Mutating a nanobody against an Actinoplanes anti-anti-sigma factor

A glutamate on a helix of the target, an anti-anti-sigma factor from Actinoplanes, stood out at this site, with the starting nanobody's CDR1 and CDR2 loops gathered around it. All structures and binding outcomes here were computed, and none was measured.

Target sequence: MDFSIERDTDRAGKTTYLLLGGDFDRSAHRDLRRALKEAFSRARQGRVVLDMARVDELSSECVEVLLTGYTHALRGGHGYEVTNARGHVRLLLEATGLCPRREDDTLYAPVWLTGDVADAV

Starting nanobody: QVQLVESGGGSVQAGGSLRLSCAASGKTSDIIVNGWFRQAPGKEREGVAALFRRSGDTYYADSVKGRFTVSLDNAKNTVYLQMNSLKPEDTALYYCAALSVEAGGGRGYIASNYWGQGTQVTVSA

Computed backbone of the complex, before any changes:
């Protein structure tokens, strides 16, 4: 199963986009972790946005990577968003707390997703 | 499919220590994150600590960093929370939690969250 990770930075350099595509099975977790670490390094004080429009599958290993990425972003003061997820991938991400179920953006997840519970609740 | 049972709560004076245990049974092989939460009277439930099973990474709320340690004994399927230098502000009902993610047999993965019933920790001045 093939997957892709493309990085794109907006004109102002404030947002780093990761464009994810394909099937993120168990074997993809190392590359995904590396891409997230690089994206946060380049974003400095900015945001990292994951575009999931083309993602067909996420393994549990890749879900874990995304969860640790969110915890890293909170502690580093970065914005971190997951966008455009569809179908069962969106449902999975909602159930693990990586996507909000509501616009008020109350995350459903253990503390490691919220670092500072008062700000995340 | 996963049962979580906490133990180890109790009363202690400020500056003291407690160790909470969370024994897991059932289909524990799909757990990717173990966590500890707490809820004080009149407050929202808040996360305290998390342990990521594959990477071994751990994370803590700022209010407990340096004082609390989460750990896992795989052989016993038991997660611990060692709480040192306890403060009255740590008084709360403590819950262990687990996030499991498993393949659905066909396409897709299914996430499930499991919670224990909680164990009370009371820290007196």
């Amino acid at each position: 199963m093939d997957f892709s990770i493309e990085r794109d930075t907006d004109r102002a350099g404030k947002t780093t986009y990761l464009l994810l595509g394909g099937d993120f099975d168990r074997s993809a977790h190392r590359d995904l972790r590396r891409a997230l670490k690089e994206a946060f390094s380049r974003a400095r004080q900015g945001r990292v946005v994951l575009d999931m429009a083309r993602v067909d599958e996420l393994s549990s290993e890749c879900v874990e990577v995304l969860l640790t990425g969110y915890t890293h972003a909170l502690r580093g003061g970065h914005g971190y968003e997951v966008t455009n997820a569809r179908g069962h991938v969106r449902l999975l991400l909602e159930a693990t707390g990586l996507c909000p179920r509501r616009e008020d953006d109350t995350l459903y997840a253990p503390v490691w997703l919220t670092g500072d519970v008062a700000d995340a609740v | 499919q996963v049962q979580l049972v906490e133990s180890g709560g109790g009363s202690v004076q400020a500056g003291g220590s407690l160790r909470l245990s969370c024994a897991a049974s059932g289909k524990t092989s799909d757990i990717i994150v173990n966590g500890w939460f707490r809820q004080a009277p009149g407050k929202e439930r808040e996360g305290v600590a998390a342990l990521f099973r594959r990477s071994g990474d751990t994370y803590y709320a700022d209010s407990v960093k340096g004082r609390f340690t989460v750990s896992l004994d795989n052989a016993k399927n038991t997660v611990y929370l060692q709480m040192n230098s306890l403060k009255p502000e740590d008084t709360a009902l403590y819950y262990c939690a687990a996030l499991s993610v498993e393949a659905g047999g066909g396409r897709g993965y299914i996430a499930s969250n499991y919670w224990g019933q909680g164990t009370q920790v009371t820290v007196s001045a």

That glutamate was Glu64. Residues were numbered sequentially along each chain, without an antibody scheme. Each candidate was made from, and compared with, the incumbent, the best design up to that point.

The first candidate changed the binder's arginine 54 to proline in CDR2. The arginine had formed a salt bridge with target Glu61 and lain against Glu64, hydrogen-bonding to it through the binder backbone. Predicted binding was greatly diminished, and the starting design stayed. No reliable pose emerged, but proline lacks a backbone NH and restricts loop shape, so it may have broken the hold on Glu64.

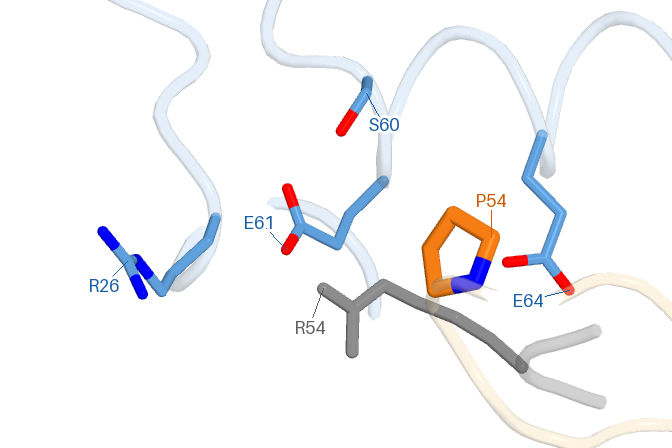
Arginine 54 to proline near target Glu61 and Glu64, with the old side chain gray, the new one orange and target residues blue. Only one of the repeated predictions is pictured each time, with dashes for its possible hydrogen bonds; a bond that most other predictions lack is treated as absent in the text.

In CDR3, leucine 99 to phenylalanine replaced a side chain resting on target Thr96. Computed binding went down sharply. The complex could not be modelled with confidence; possibly the rigid ring did not fit where leucine had.

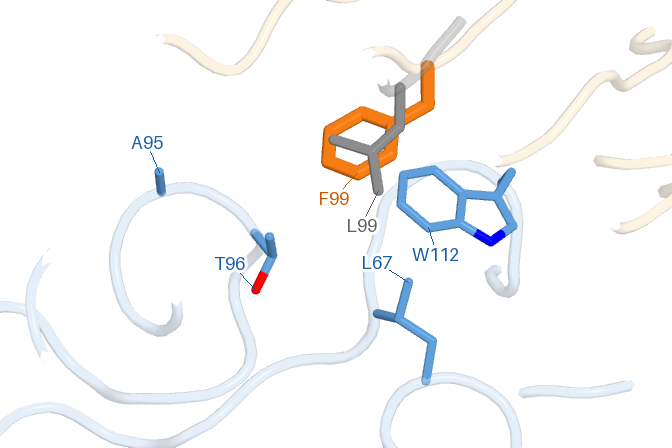
Leucine 99 to phenylalanine, with target Leu67, Ala95, Thr96 and Trp112.

Tyrosine 109 to asparagine removed a CDR3 ring lying across target Glu57, Leu58, Ser59 and Leu92. Taken on its own, it appeared to favor predicted binding, and this candidate became the incumbent. Asn109 still met Leu92 and hydrogen-bonded to the backbone of Leu58. A short amide probably suited this target loop better than a broad ring.

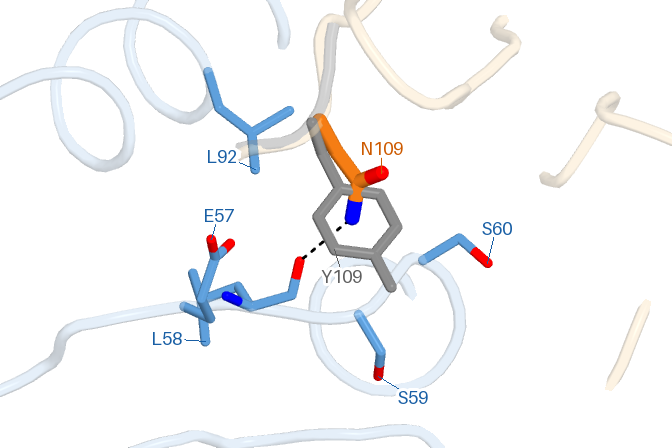
Tyrosine 109 to asparagine, with target Glu57, Leu58, Ser59 and Leu92.

Tyrosine 59 to leucine altered a CDR2 contact with target Thr71, Leu74 and Leu113. In short, the prediction was little change, and the incumbent stayed. The pose shifted, with Leu59 meeting target Thr71 and Thr114, while binder Phe37 left target Gly115 and binder Ser55 lost its side-chain bond to Glu64. The ring seemed dispensable.

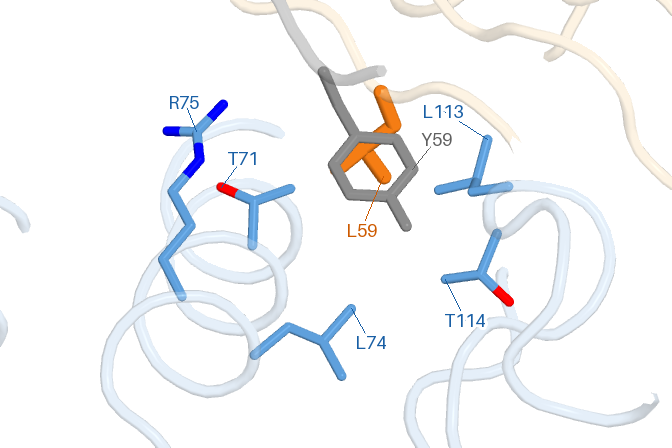
Tyrosine 59 to leucine, with target Thr71, Leu74, Leu113 and Thr114.

Serine 55 to alanine was examined next, at a CDR2 residue that hydrogen-bonded to target Glu64 through both backbone and hydroxyl. Modelled binding was essentially unaffected, and serine was retained. Ala55 preserved the backbone bond, and the backbone of binder Arg53 gained a bond to Glu64, perhaps offsetting the missing hydroxyl.

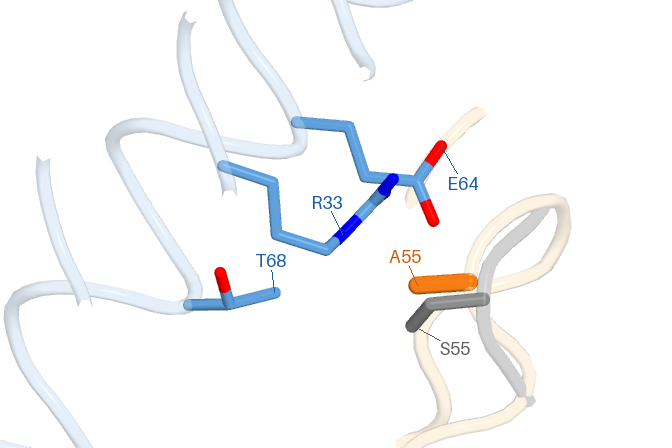
Serine 55 to alanine, with target Arg33, Glu64 and Thr68.

Valine 101 to glutamine changed a CDR3 residue seated against target Ser60 and Leu92. Predicted binding fell steeply. With no dependable pose the cause was uncertain, though a longer, polar side chain may have been ill suited to the surface of Leu92.

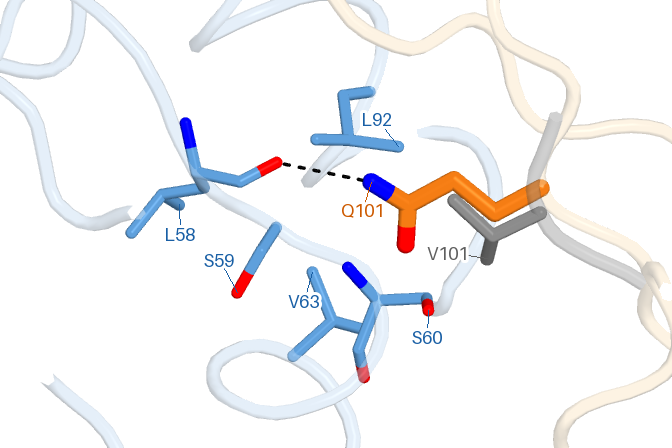
Valine 101 to glutamine, with target Ser60, Val63 and Leu92.

Arginine 107 to threonine shortened a CDR3 residue that only grazed target Glu57 and His88. By itself, it appeared neutral for computed binding and was not kept. Thr107 just brushed His88, suggesting a peripheral position. Elsewhere, binder Val101 picked up target Val63, while binder Ala97 lost target Trp112.

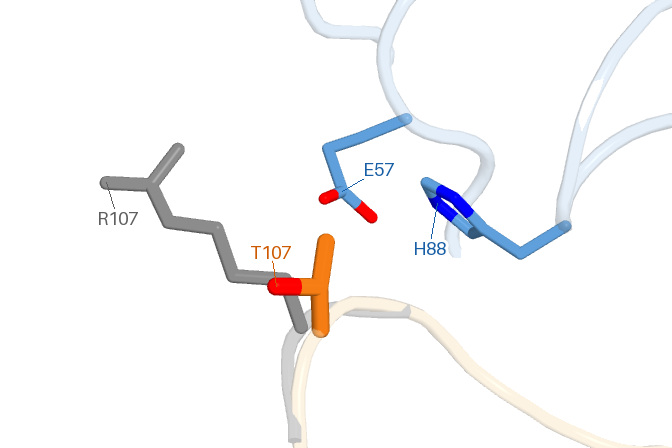
Arginine 107 to threonine, with target Glu57 and His88.

Serine 55 to asparagine enlarged the CDR2 residue whose backbone and hydroxyl bonded to target Glu64. The short version was much worse expected binding. Asn55 lost those bonds and only skimmed target Arg33, Glu64 and Thr68. Since alanine had been tolerated, the likely trouble was extra bulk displacing the backbone.

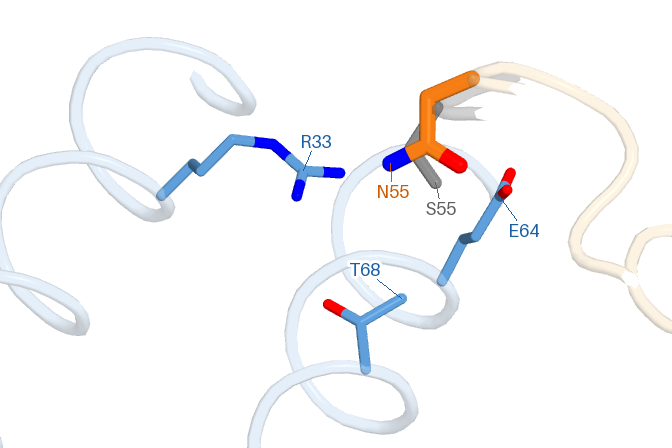
Serine 55 to asparagine, with target Arg33, Glu64 and Thr68.

The next candidate changed asparagine 109 to proline, where CDR3 bonded to the backbone of target Leu58 and touched Leu92. Predicted binding was diminished, so asparagine stayed. Pro109 kept the Leu92 contact without the hydrogen bond, and binder Val33 lost target Trp112. This suggested that the bond to the loop mattered, although proline might also have distorted CDR3.

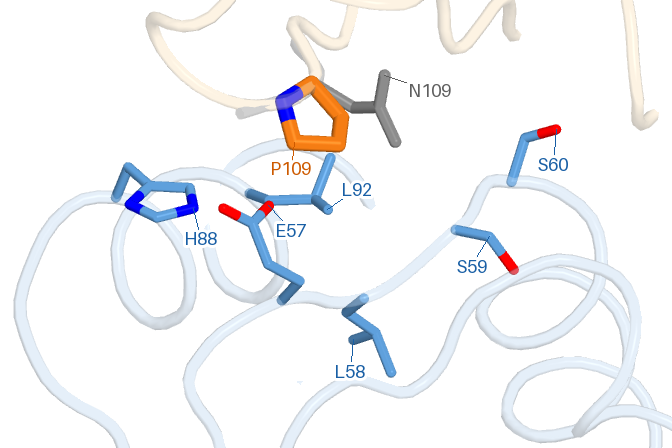
Asparagine 109 to proline, with target Leu58 and Leu92.

Tyrosine 59 to aspartate put a negative charge where the CDR2 ring met target Thr71, Leu74 and Leu113. Computed binding went up, and Asp59 joined Asn109 in the incumbent. The aspartate kept the Thr71 contact and formed a salt bridge with target Arg75. As leucine had brought no gain here, charge pairing was the likely benefit.

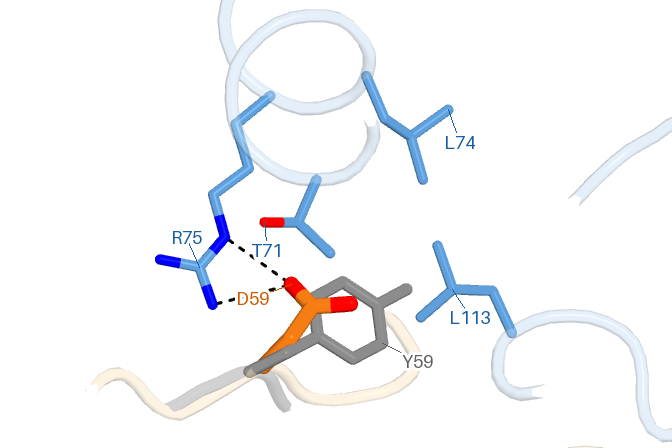
Tyrosine 59 to aspartate, with target Thr71, Leu74, Arg75 and Leu113.

Leucine 99 to arginine replaced a CDR3 side chain that now lay against target Thr96 and Trp112. On its own, it appeared to strongly disfavor predicted binding. No trustworthy pose resulted. A long, charged side chain was probably costly to accommodate in a spot suited to leucine.

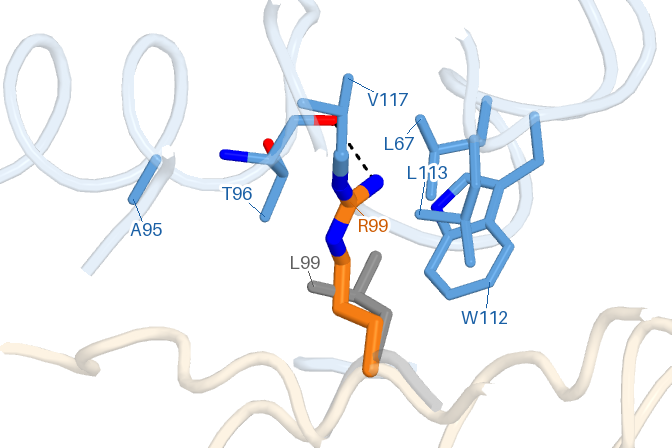
Leucine 99 to arginine, with target Leu67, Thr96 and Trp112.

Arginine 107 to lysine preserved the charge of a CDR3 residue that scarcely reached target His88. The prediction, in brief, was no real change, and arginine remained. Lys107 made equally faint contact, again suggesting that this side chain contributed little.

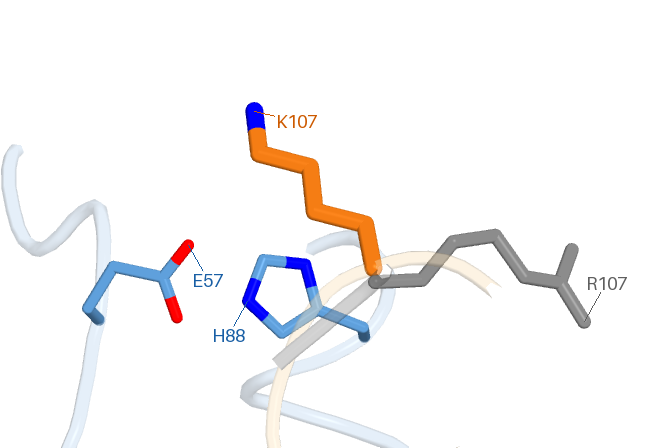
Arginine 107 to lysine, with target Glu57 and His88.

Leucine 99 to lysine was examined at the CDR3 contact with target Thr96 and Trp112. Modelled binding was severely diminished. Lys99 still touched both, but binder Asn113 lost its hydrogen bond to the backbone of target Ala95, and binder Trp115 left target Ala120. An unpaired charge may have been unfavorable there and unsettled its neighbors.

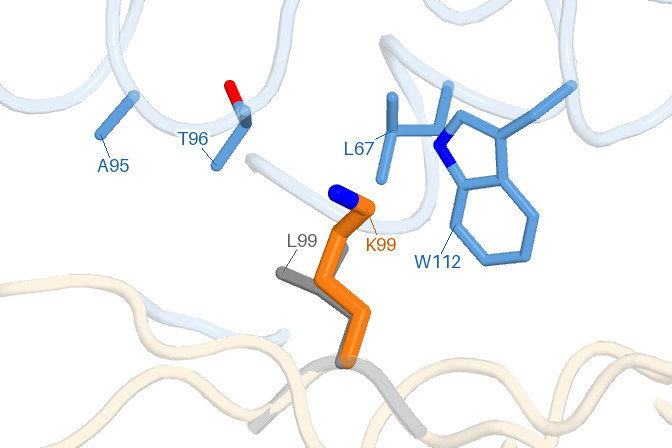
Leucine 99 to lysine, with target Ala95, Thr96 and Trp112.

Arginine 54 to tyrosine replaced the CDR2 residue that formed a salt bridge with target Glu61, hydrogen-bonded to Ser60 and held Glu64 through packing and a backbone bond. Predicted binding rose, and Tyr54 entered the incumbent. It gave up the salt bridge but kept the hydrogen bonds and lay along Ser60, Glu61 and Glu64. The backbone of binder Arg53 also bonded to Glu64, while binder Trp115 lost target Val117 and Ala120. Broader packing on the helix and the added bond plausibly outweighed the losses.

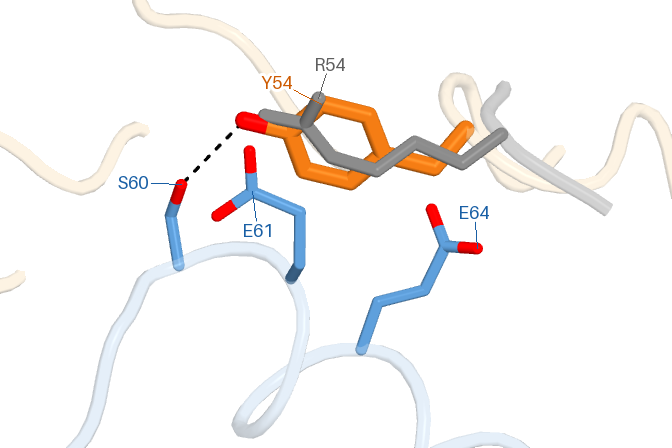
Arginine 54 to tyrosine, with target Ser60, Glu61 and Glu64.

Tyrosine 54 to aspartate took that ring off target Ser60, Glu61 and Glu64. Taken alone, it appeared to disfavor computed binding, and tyrosine stayed. Asp54 kept its backbone bond and found a salt bridge with target Arg33, but its charge sat near Glu64, which lost its bond to binder Arg53. Repulsion and lost packing probably cost more than the bridge returned.

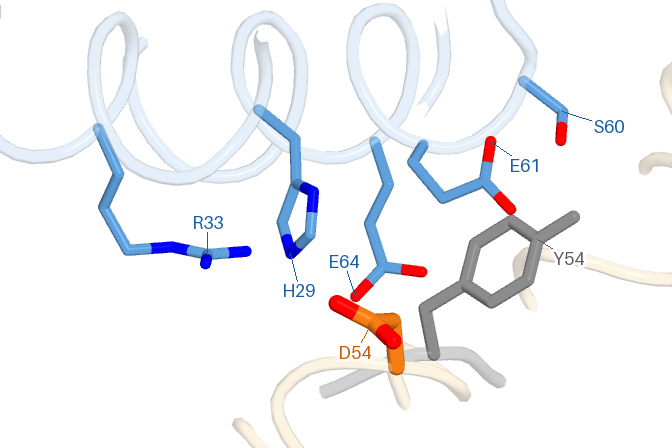
Tyrosine 54 to aspartate, with target Arg33, Ser60, Glu61 and Glu64.

Asparagine 113 to tryptophan replaced a CDR3 amide bonded to the backbone of target Ala95. In short, binding was expected to be about the same, and the mutation was not adopted. Trp113 leaned on target Val111 and Trp112. Binder Ala50 and Phe52 also reached Trp112, while binder Val101 lost target Leu92. The new packing seemed to roughly balance what was given up.

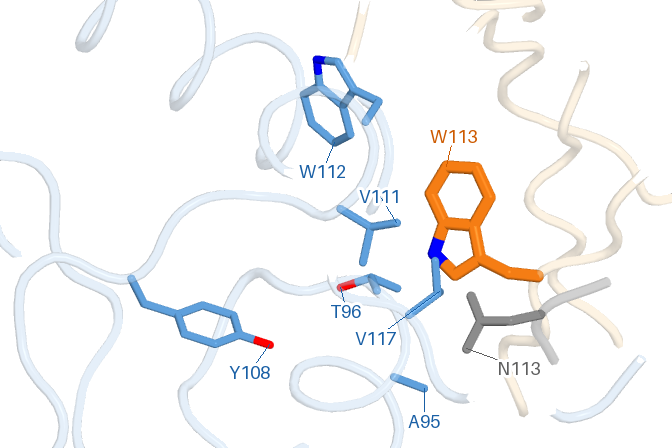
Asparagine 113 to tryptophan, with target Ala95, Val111 and Trp112.

The best design overall carried arginine 54 to tyrosine, tyrosine 59 to aspartate and tyrosine 109 to asparagine. It was predicted to bind far better than the starting nanobody, with a confidently modelled interface.

Final nanobody: QVQLVESGGGSVQAGGSLRLSCAASGKTSDIIVNGWFRQAPGKEREGVAALFRYSGDTDYADSVKGRFTVSLDNAKNTVYLQMNSLKPEDTALYYCAALSVEAGGGRGNIASNYWGQGTQVTVSA

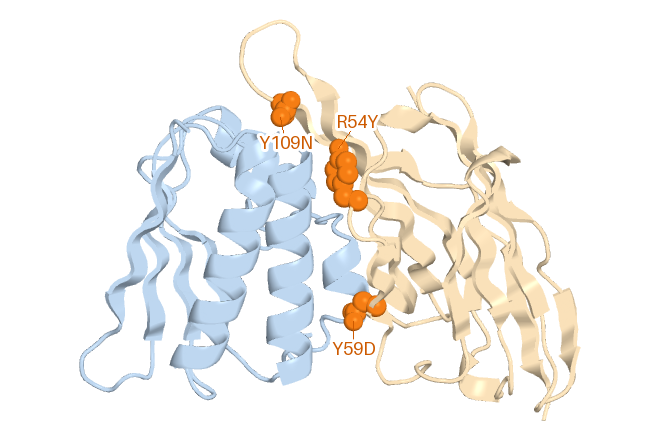
The final complex, with the target pale blue, the binder pale orange and side chains that differ from the start as orange spheres.

The predictions favored a binder that held target Glu64 with the backbone of CDR2 positions 53 to 55, with an aromatic tyrosine at 54 and a small serine or alanine at 55. They also favored an acidic residue at 59 facing target Arg75, and an amide at 109 reaching the backbone of target Leu58. Compact aliphatic side chains fared best at 99, against target Thr96, and at 101, against target Ser60 and Leu92. Binder Ile32 and Phe52 lay along the Glu64 helix but were never varied, while 107 and 113 tolerated the replacements tried. The predictions argued against proline at 54 or 109, negative charge at 54, added bulk at 55, glutamine at 101, and an aromatic or positively charged side chain at 99.